Side-chain changes in a nanobody against a LytR/AlgR family response regulator

The target was a DNA-binding LytR/AlgR family response regulator from Bacteroidota.

Target sequence: MPEQELRQENQTAVTISDSMDLSFLYFRYDRKMVKVMLNDIQYIESLKDYVRINTTKGPVITKYAITSLEAVLPSLSFIRVHRSYLVSLDKIDSYTQDEISIANIIMPIGKMYRMQVLGILTQSNS

Starting nanobody and first baseline, numbered sequentially along the chain: QVQLQESGGGLVQAGGSLRLSCAASGSISDAALVGWYRQAPGKQREFVAISIDGDLYYAGSVKGRFTISRDNAKNTVYLQMNSLEPEDTAVYYCNVEKLGSSYWGQGTQVTVSA

Structure prediction before any mutation:
């Protein structure tokens, strides 16, 4: 099955399949490239030059700008909700005007992001 | 399996200093990240300081005032906090990320009075 290659940042080479269930990225972690399935990603936290990618199989910490990761990930599946947070839409348990809950973790919706984020989330109600 | 216990918190006047310690029950020399977070009442937990592969990173609000360090022989992480401000009042939590696992301490209270 042919794999689509995502547009590269200097730091990471990635391969994505035709299906979200089979899509993955490689990230540099602990001197090796670690495979992360997109369907396992819950949310991503920015830590300056690093991101903490929170997955159902444990965290991955890699040197990556959150804005670059936002550009690489499928925009229909992941949304930027805060300058420090990028979340998987399919993993959102609940939300308010100000907050998103994923796996019992509550994250803020940034003021600059609120209109766009709530617009996307309320569309799923129809 | 690593257990973390913070100490060194307390009450201090603005402008003062505190040193927090985080004792780990096992080796931290192979940890991918060691760090400190804090949570003030009614606010969400926020990043304070982290060390990744010897690189040190600080939240903008504490940069220049706080210093993270560690002693691998003692399995201990430190946070030196200088020039404390009332806005630094929070519970401070130690964090260690190791082999795809995340460990957290129970926290130590820091209170900075005007």
């Amino acid at each position: 099955m042919p794999e689509q290659e995502l547009r590269q940042e200097n730091q990471t080479a990635v391969t994505i399949s035709d299906s979200m269930d089979l899509s993955f990225l490689y990230f540099r972690y602990d001197r090796k490239m670690v495979k992360v399935m997109l369907n396992d990603i819950q949310y991503i936290e920015s830590l300056k030059d690093y991101v903490r990618i929170n997955t159902t199989k444990g965290p991955v910490i890699t040197k990556y700008a959150i804005t670059s990761l936002e550009a690489v990930l499928p925009s229909l599946s992941f949304i930027r909700v805060h300058r420090s947070y990028l979340v998987s839409l399919d993993k959102i348990d609940s939300y308010t005007q100000d907050e998103i809950s994923i796996a019992n973790i509550i994250m803020p919706i940034g003021k600059m992001y609120r209109m766009q984020v709530l617009g996307i989330l309320t569309q799923s109600n129809s | 399996q690593v257990q973390l216990q913070e100490s060194g918190g307390g009450l201090v006047q603005a402008g003062g200093s505190l040193r927090l310690s985080c004792a780990a029950s096992g080796s931290i020399s192979d940890a991918a990240l060691v760090g400190w977070y804090r949570q003030a009442p009614g606010k969400q937990r926020e990043f304070v300081a982290i060390s990744i592969d010897g690189d040190l990173y600080y939240a903008g609000s504490v940069k220049g005032r706080f210093t993270i360090s560690r002693d691998n022989a003692k399995n201990t992480v430190y946070l030196q906090m200088n020039s404390l401000e009332p806005e630094d009042t929070a519970v401070y939590y130690c964090n260690v990320e190791k082999l795809g696992s995340s460990y957290w301490g129970q926290g130590t209270q820091v209170t900075v009075s005007a």

Every structure and binding outcome described here was predicted by computation rather than measured.

1. Due to I50L/I52K/D55A/Y58W, the predicted interaction was undermined. In the baseline's CDR2, I50 had rested against target L47 and I52 against target Y50, while D55 had grazed Y50 and Y58 had made a backbone hydrogen bond to target K48. The variant could not be placed reliably, so its contacts were unknown, although a charged lysine may have suited the hydrophobic contact at position 52 poorly.

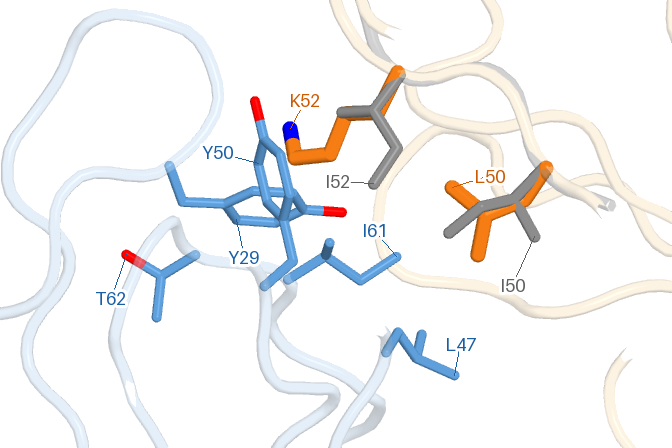
I52K and I50L laid onto the baseline pose near target L47, Y50 and I61, with old side chains gray, new ones orange and target residues blue. Here and below, any dashes link polar atoms that lie close in one sampled model; a bond that most other predictions lack is treated as absent in the text.

2. In comparison to the baseline, the binder carrying I52V/G100A showed a loss of predicted affinity. Valine shortened the side chain that had met target Y50, and alanine added a methyl group where CDR3 had skimmed target K57, G58 and P59. No dependable pose emerged to show which change mattered.

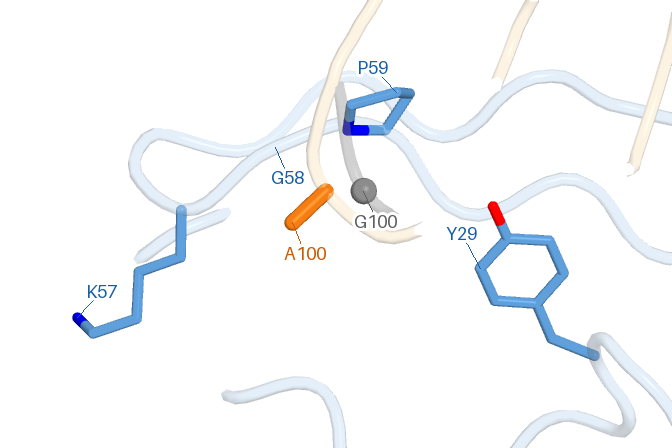
G100A beside target K57, G58 and P59.

3. Predicted affinity following I52K/L99R turned out lower. Both changes put positive charge in place of hydrophobic side chains, one against target Y50 and the other just reaching target Y29. The binding mode was uncertain, but the setback in every variant that replaced I52 suggested a preference for isoleucine there.

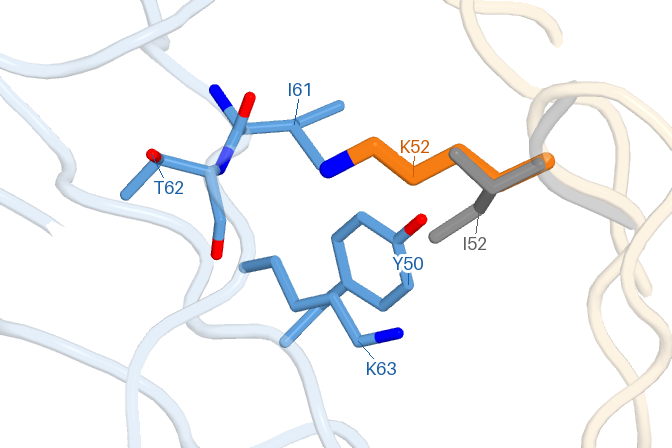
I52K laid onto the baseline pose near target Y50, I61, T62 and K63.

4. Relative to the baseline, E97D/G100Y was predicted to bind far better, and it became the new baseline. In CDR3, the shorter D97 kept the salt bridge to target R52 and the contact with I61, and added P59. Where glycine had scarcely reached the target, Y100 lay against V34, K57, G58 and V60, hydrogen-bonded to the K35 backbone and formed a main-chain hydrogen bond with P59. Elsewhere, binder D55 gained a hydrogen bond to target Y50. Covering the target's strand and loop surface with a ring plausibly helped, though neither change was tested alone.

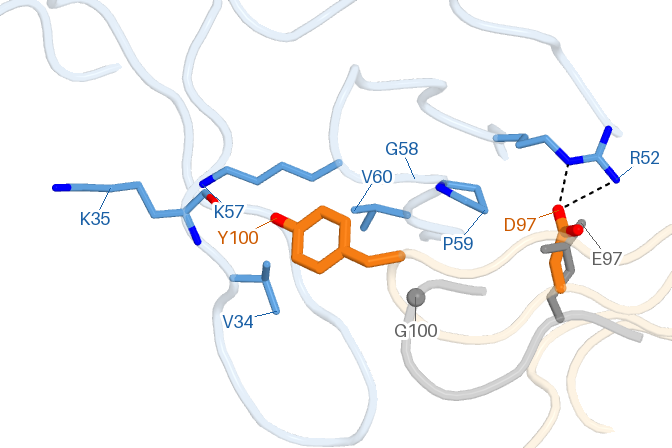
G100Y and E97D with target V34, K35, R52 and K57 to V60.

5. The changes D53E/L56K/D97T/S101A raised predicted affinity and were carried forward. The longer E53 settled against target Y50, while T97 gave up the salt bridge to target R52 but stayed against P59 and I61. Binder K56 made no lasting contact, and A101, like the serine before it, only brushed target P59. The salt bridge thus appeared dispensable in this combination.

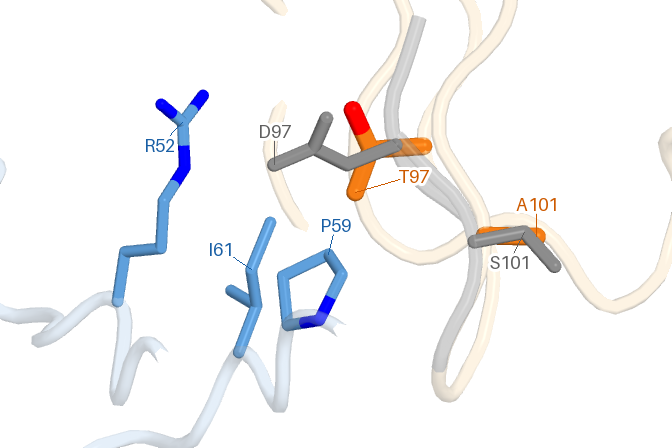
D97T and S101A with target R52, P59 and I61.

6. Due to L33I/Y100F, the modelled interaction was severely undermined. In CDR1, I33 still met target I61, and F100 kept the tyrosine's contacts while adding target V34, though binder D55 no longer leaned on target Y50. The tyrosine's hydrogen bond to target K35 was already missing from this baseline, so the contacts did not explain so large a loss.

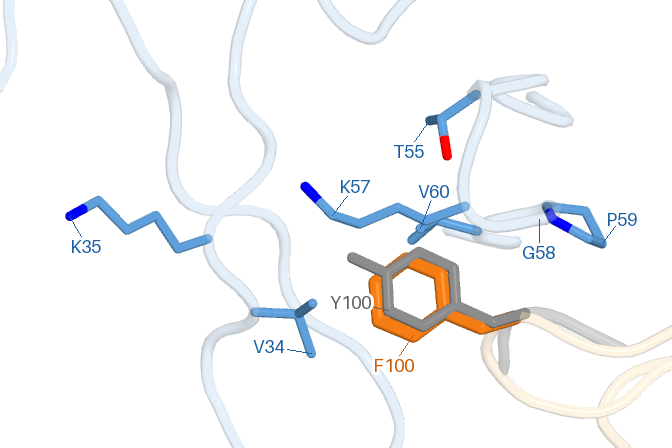
Y100F with target V34, K35 and K57 to V60.

7. In comparison to the baseline, the binder carrying K56T/T97Q/Y100F/A101G showed a large loss of predicted affinity. Q97 retained target I61 but lost P59, perhaps because a long polar side chain fitted less snugly than threonine. F100 and D55 behaved as in the previous variant, and binder positions 56 and 101 remained peripheral.

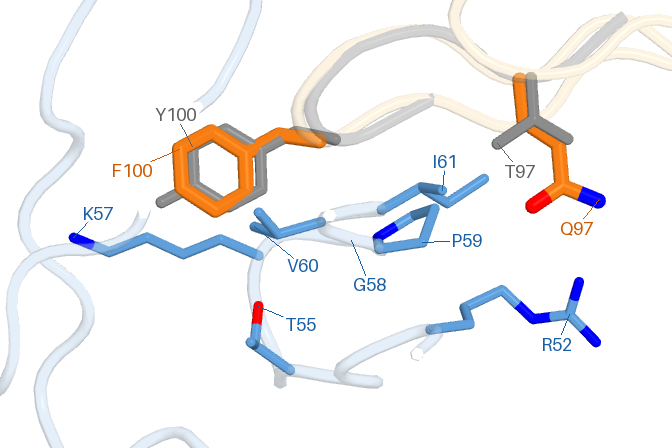
Y100F and T97Q with target R52 and K57 to I61.

8. Computed affinity following A32P/Y100F turned out lower. P32 still touched target Y29 but lost the alanine's backbone hydrogen bond to it and its contact with target I61. Binder D30 also lost its backbone bond to Y29. Proline, which is rigid and lacks an amide hydrogen, may have disturbed CDR1, although Y100F could have contributed.

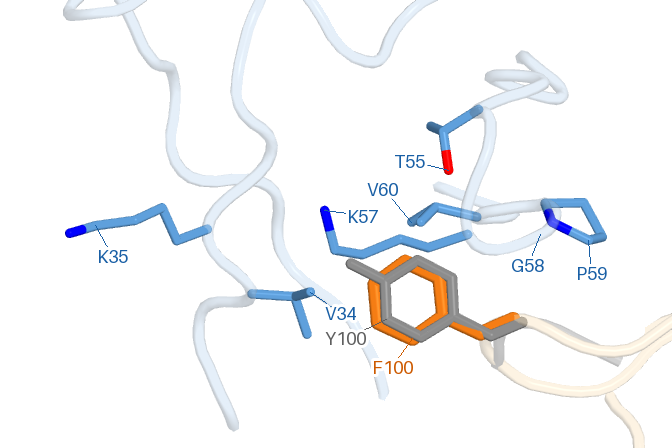
Y100F near target V34, T55 and K57 to V60.

9. Relative to the baseline, E53L/Y100I was expected to bind far worse. The changes replaced the glutamate against target Y50 and the ring against target K57, G58 and V60. A branched aliphatic side chain may have been a poor substitute for a flat ring, but without a trustworthy pose this remained conjecture.

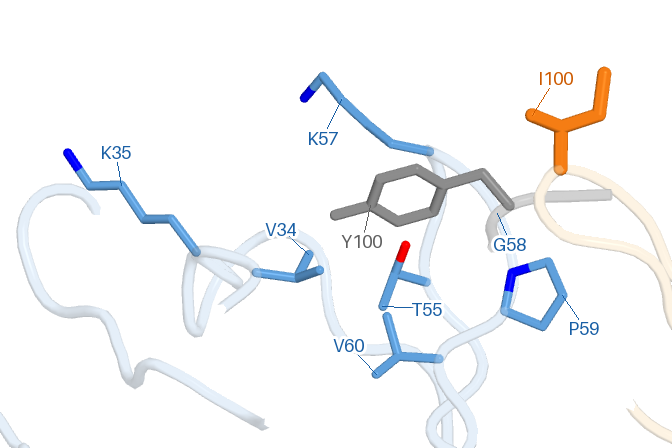
Y100I with target V34 and K57 to V60.

10. The pair E53I/L99I sharply lowered predicted affinity. I53 still met target Y50, and I99 preserved the leucine's backbone hydrogen bond to target Y29 and its packing with Y29, V34 and V60. The contacts offered no explanation, though branching close to the backbone may have strained either loop.

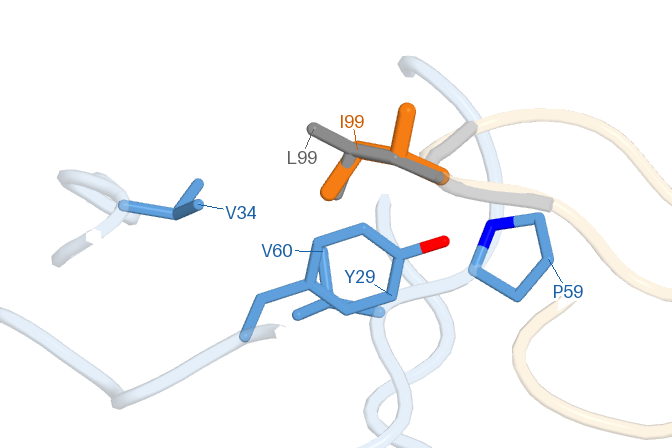
L99I with target Y29, V34, P59 and V60.

11. Due to A31S/L33I, the predicted interaction was greatly weakened. S31 reached target D30 and I33 stayed on target I61, but binder A32 lost its packing with target Y29 and I61, and binder D30 its backbone bond to Y29. Both variants containing L33I fared very poorly, which suggested, without isolating it, that the leucine's shape mattered.

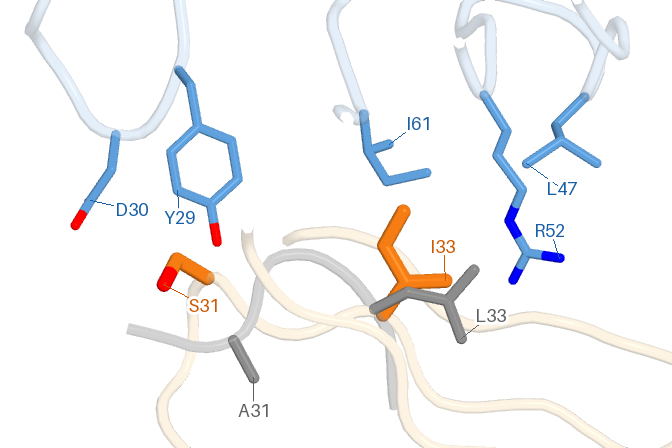
L33I and A31S with target Y29, D30 and I61.

12. In comparison to the baseline, the binder carrying Y57F/Y100G showed a steep fall in computed affinity. Lacking a hydroxyl, F57 lost the hydrogen bond to target D49, though it touched K48 and Y50. G100 kept the main-chain bond to target P59 but none of the ring's packing. New contacts from the binder's framework residues Y37, Q44 and F47 apparently did not compensate.

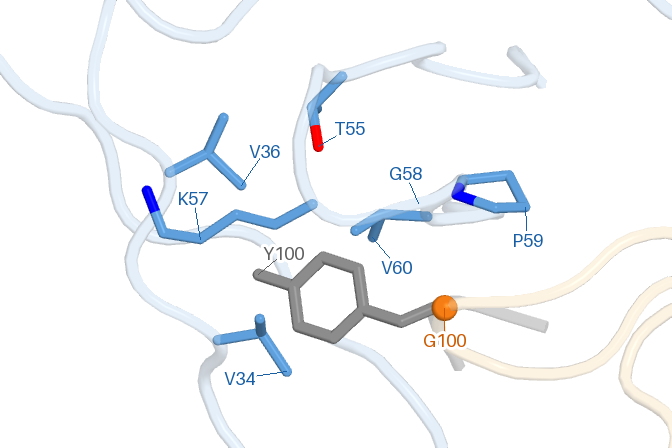
Y100G with target V34, V36 and K57 to V60.

13. Predicted affinity following A32D/T97E/Y100G/A101G turned out much lower. E97 restored the salt bridge to target R52, but G100 only grazed target K57 and G58 and no longer bonded to P59. D32 hydrogen-bonded to target Y29 while losing I61. The recovered charge pair seemed insufficient to offset the lost packing and backbone bonds.

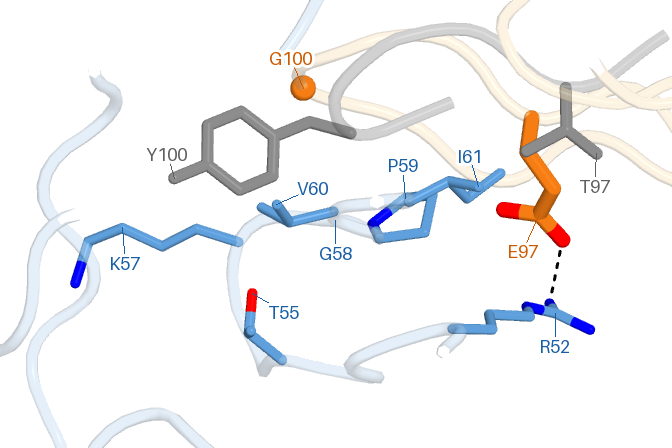
Y100G and T97E with target R52 and K57 to I61.

14. Relative to the baseline, E53M/Y100W was predicted to bind better, and both changes were retained. M53 spanned target Y29 and Y50, where glutamate had reached only Y50, consistent with methionine's tendency to lie against aromatic rings. W100 kept the tyrosine's contacts and extended to target V34. Its broad indole may have covered this surface more fully, but F100 had also reached V34, so that contact alone did not explain the gain.

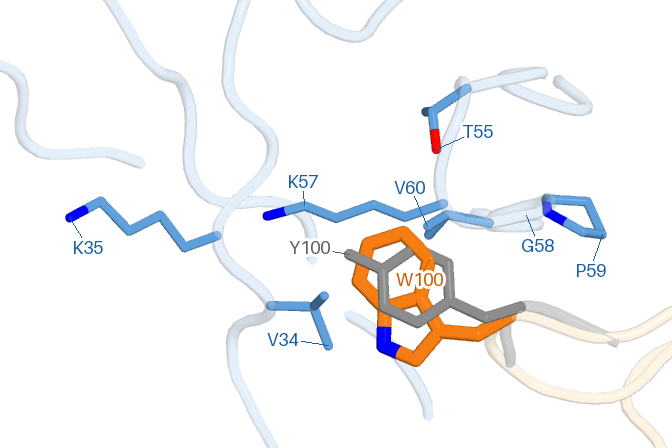
Y100W with target V34, K35 and K57 to V60.

15. The changes K98I/A101G lowered modelled affinity. Both positions stayed at the margin, with residue 98 brushing target Y29 and P59 and residue 101 only P59. The cost may have been indirect: binder A32 lost its packing with target Y29 and I61 as A31 took up target Y29 and D30, and binder I52 exchanged target L47 for I61.

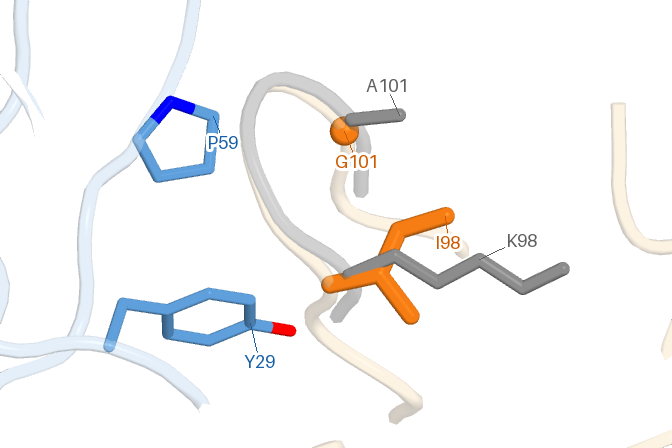
K98I and A101G with target Y29 and P59.

16. Due to T97V/L99W, the predicted interaction was strongly undermined. T97 had rested on target P59 and I61, and L99 had fitted among target Y29, V34 and V60. Tryptophan may have been too bulky for that space, but the variant had no reliable pose, and removal of the threonine hydroxyl could also have mattered.

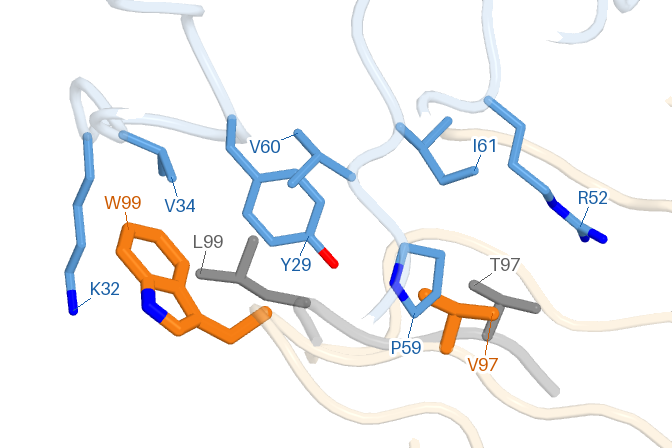
L99W and T97V with target Y29, V34 and P59 to I61.

The best design overall was variant 14, which differed from the start by D53M/L56K/E97T/G100W/S101A. It had a confidently modelled interface and was predicted to bind far better than the starting nanobody.

Final sequence: QVQLQESGGGLVQAGGSLRLSCAASGSISDAALVGWYRQAPGKQREFVAISIMGDKYYAGSVKGRFTISRDNAKNTVYLQMNSLEPEDTAVYYCNVTKLWASYWGQGTQVTVSA

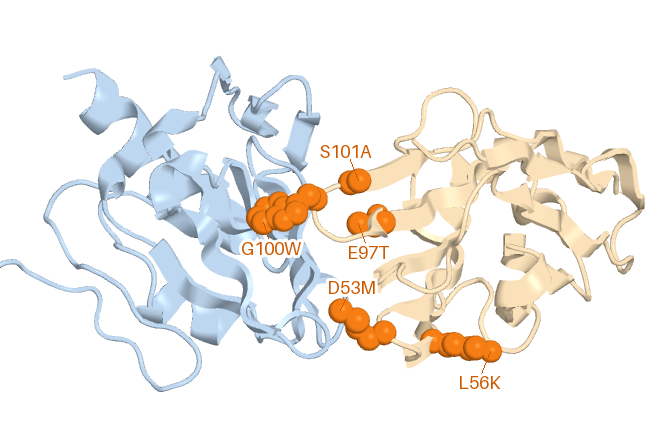
The whole final complex, with the target pale blue, the binder pale orange and side chains that differ from the start as orange spheres.

The predictions favored a binder that covered the target's aromatic and aliphatic strand residues with closely fitting side chains, although each preference was inferred from combined changes. In CDR3, they favored a large aromatic residue at 100, tryptophan or tyrosine, against target K57, G58 and V60, with a main-chain bond to P59. Beside it, they favored leucine at 99 among target Y29, V34 and V60, and a compact threonine at 97 on P59 and I61, with no need for a salt bridge to R52. In CDR2, the preferred arrangement placed hydrophobic I52 on target L47 and Y50 and flexible M53 on target Y29 and Y50, while D55 and Y57 hydrogen-bonded to target Y50 and D49, respectively. In CDR1, small A32 met target Y29 and joined L33 on target I61.

The predictions disfavored combinations that put positive charge at binder positions 52 or 99, isoleucine at 33 or 99, tryptophan at 99, leucine or isoleucine at 53, or proline or aspartate at 32, as well as those that reduced position 100 to phenylalanine, isoleucine or glycine.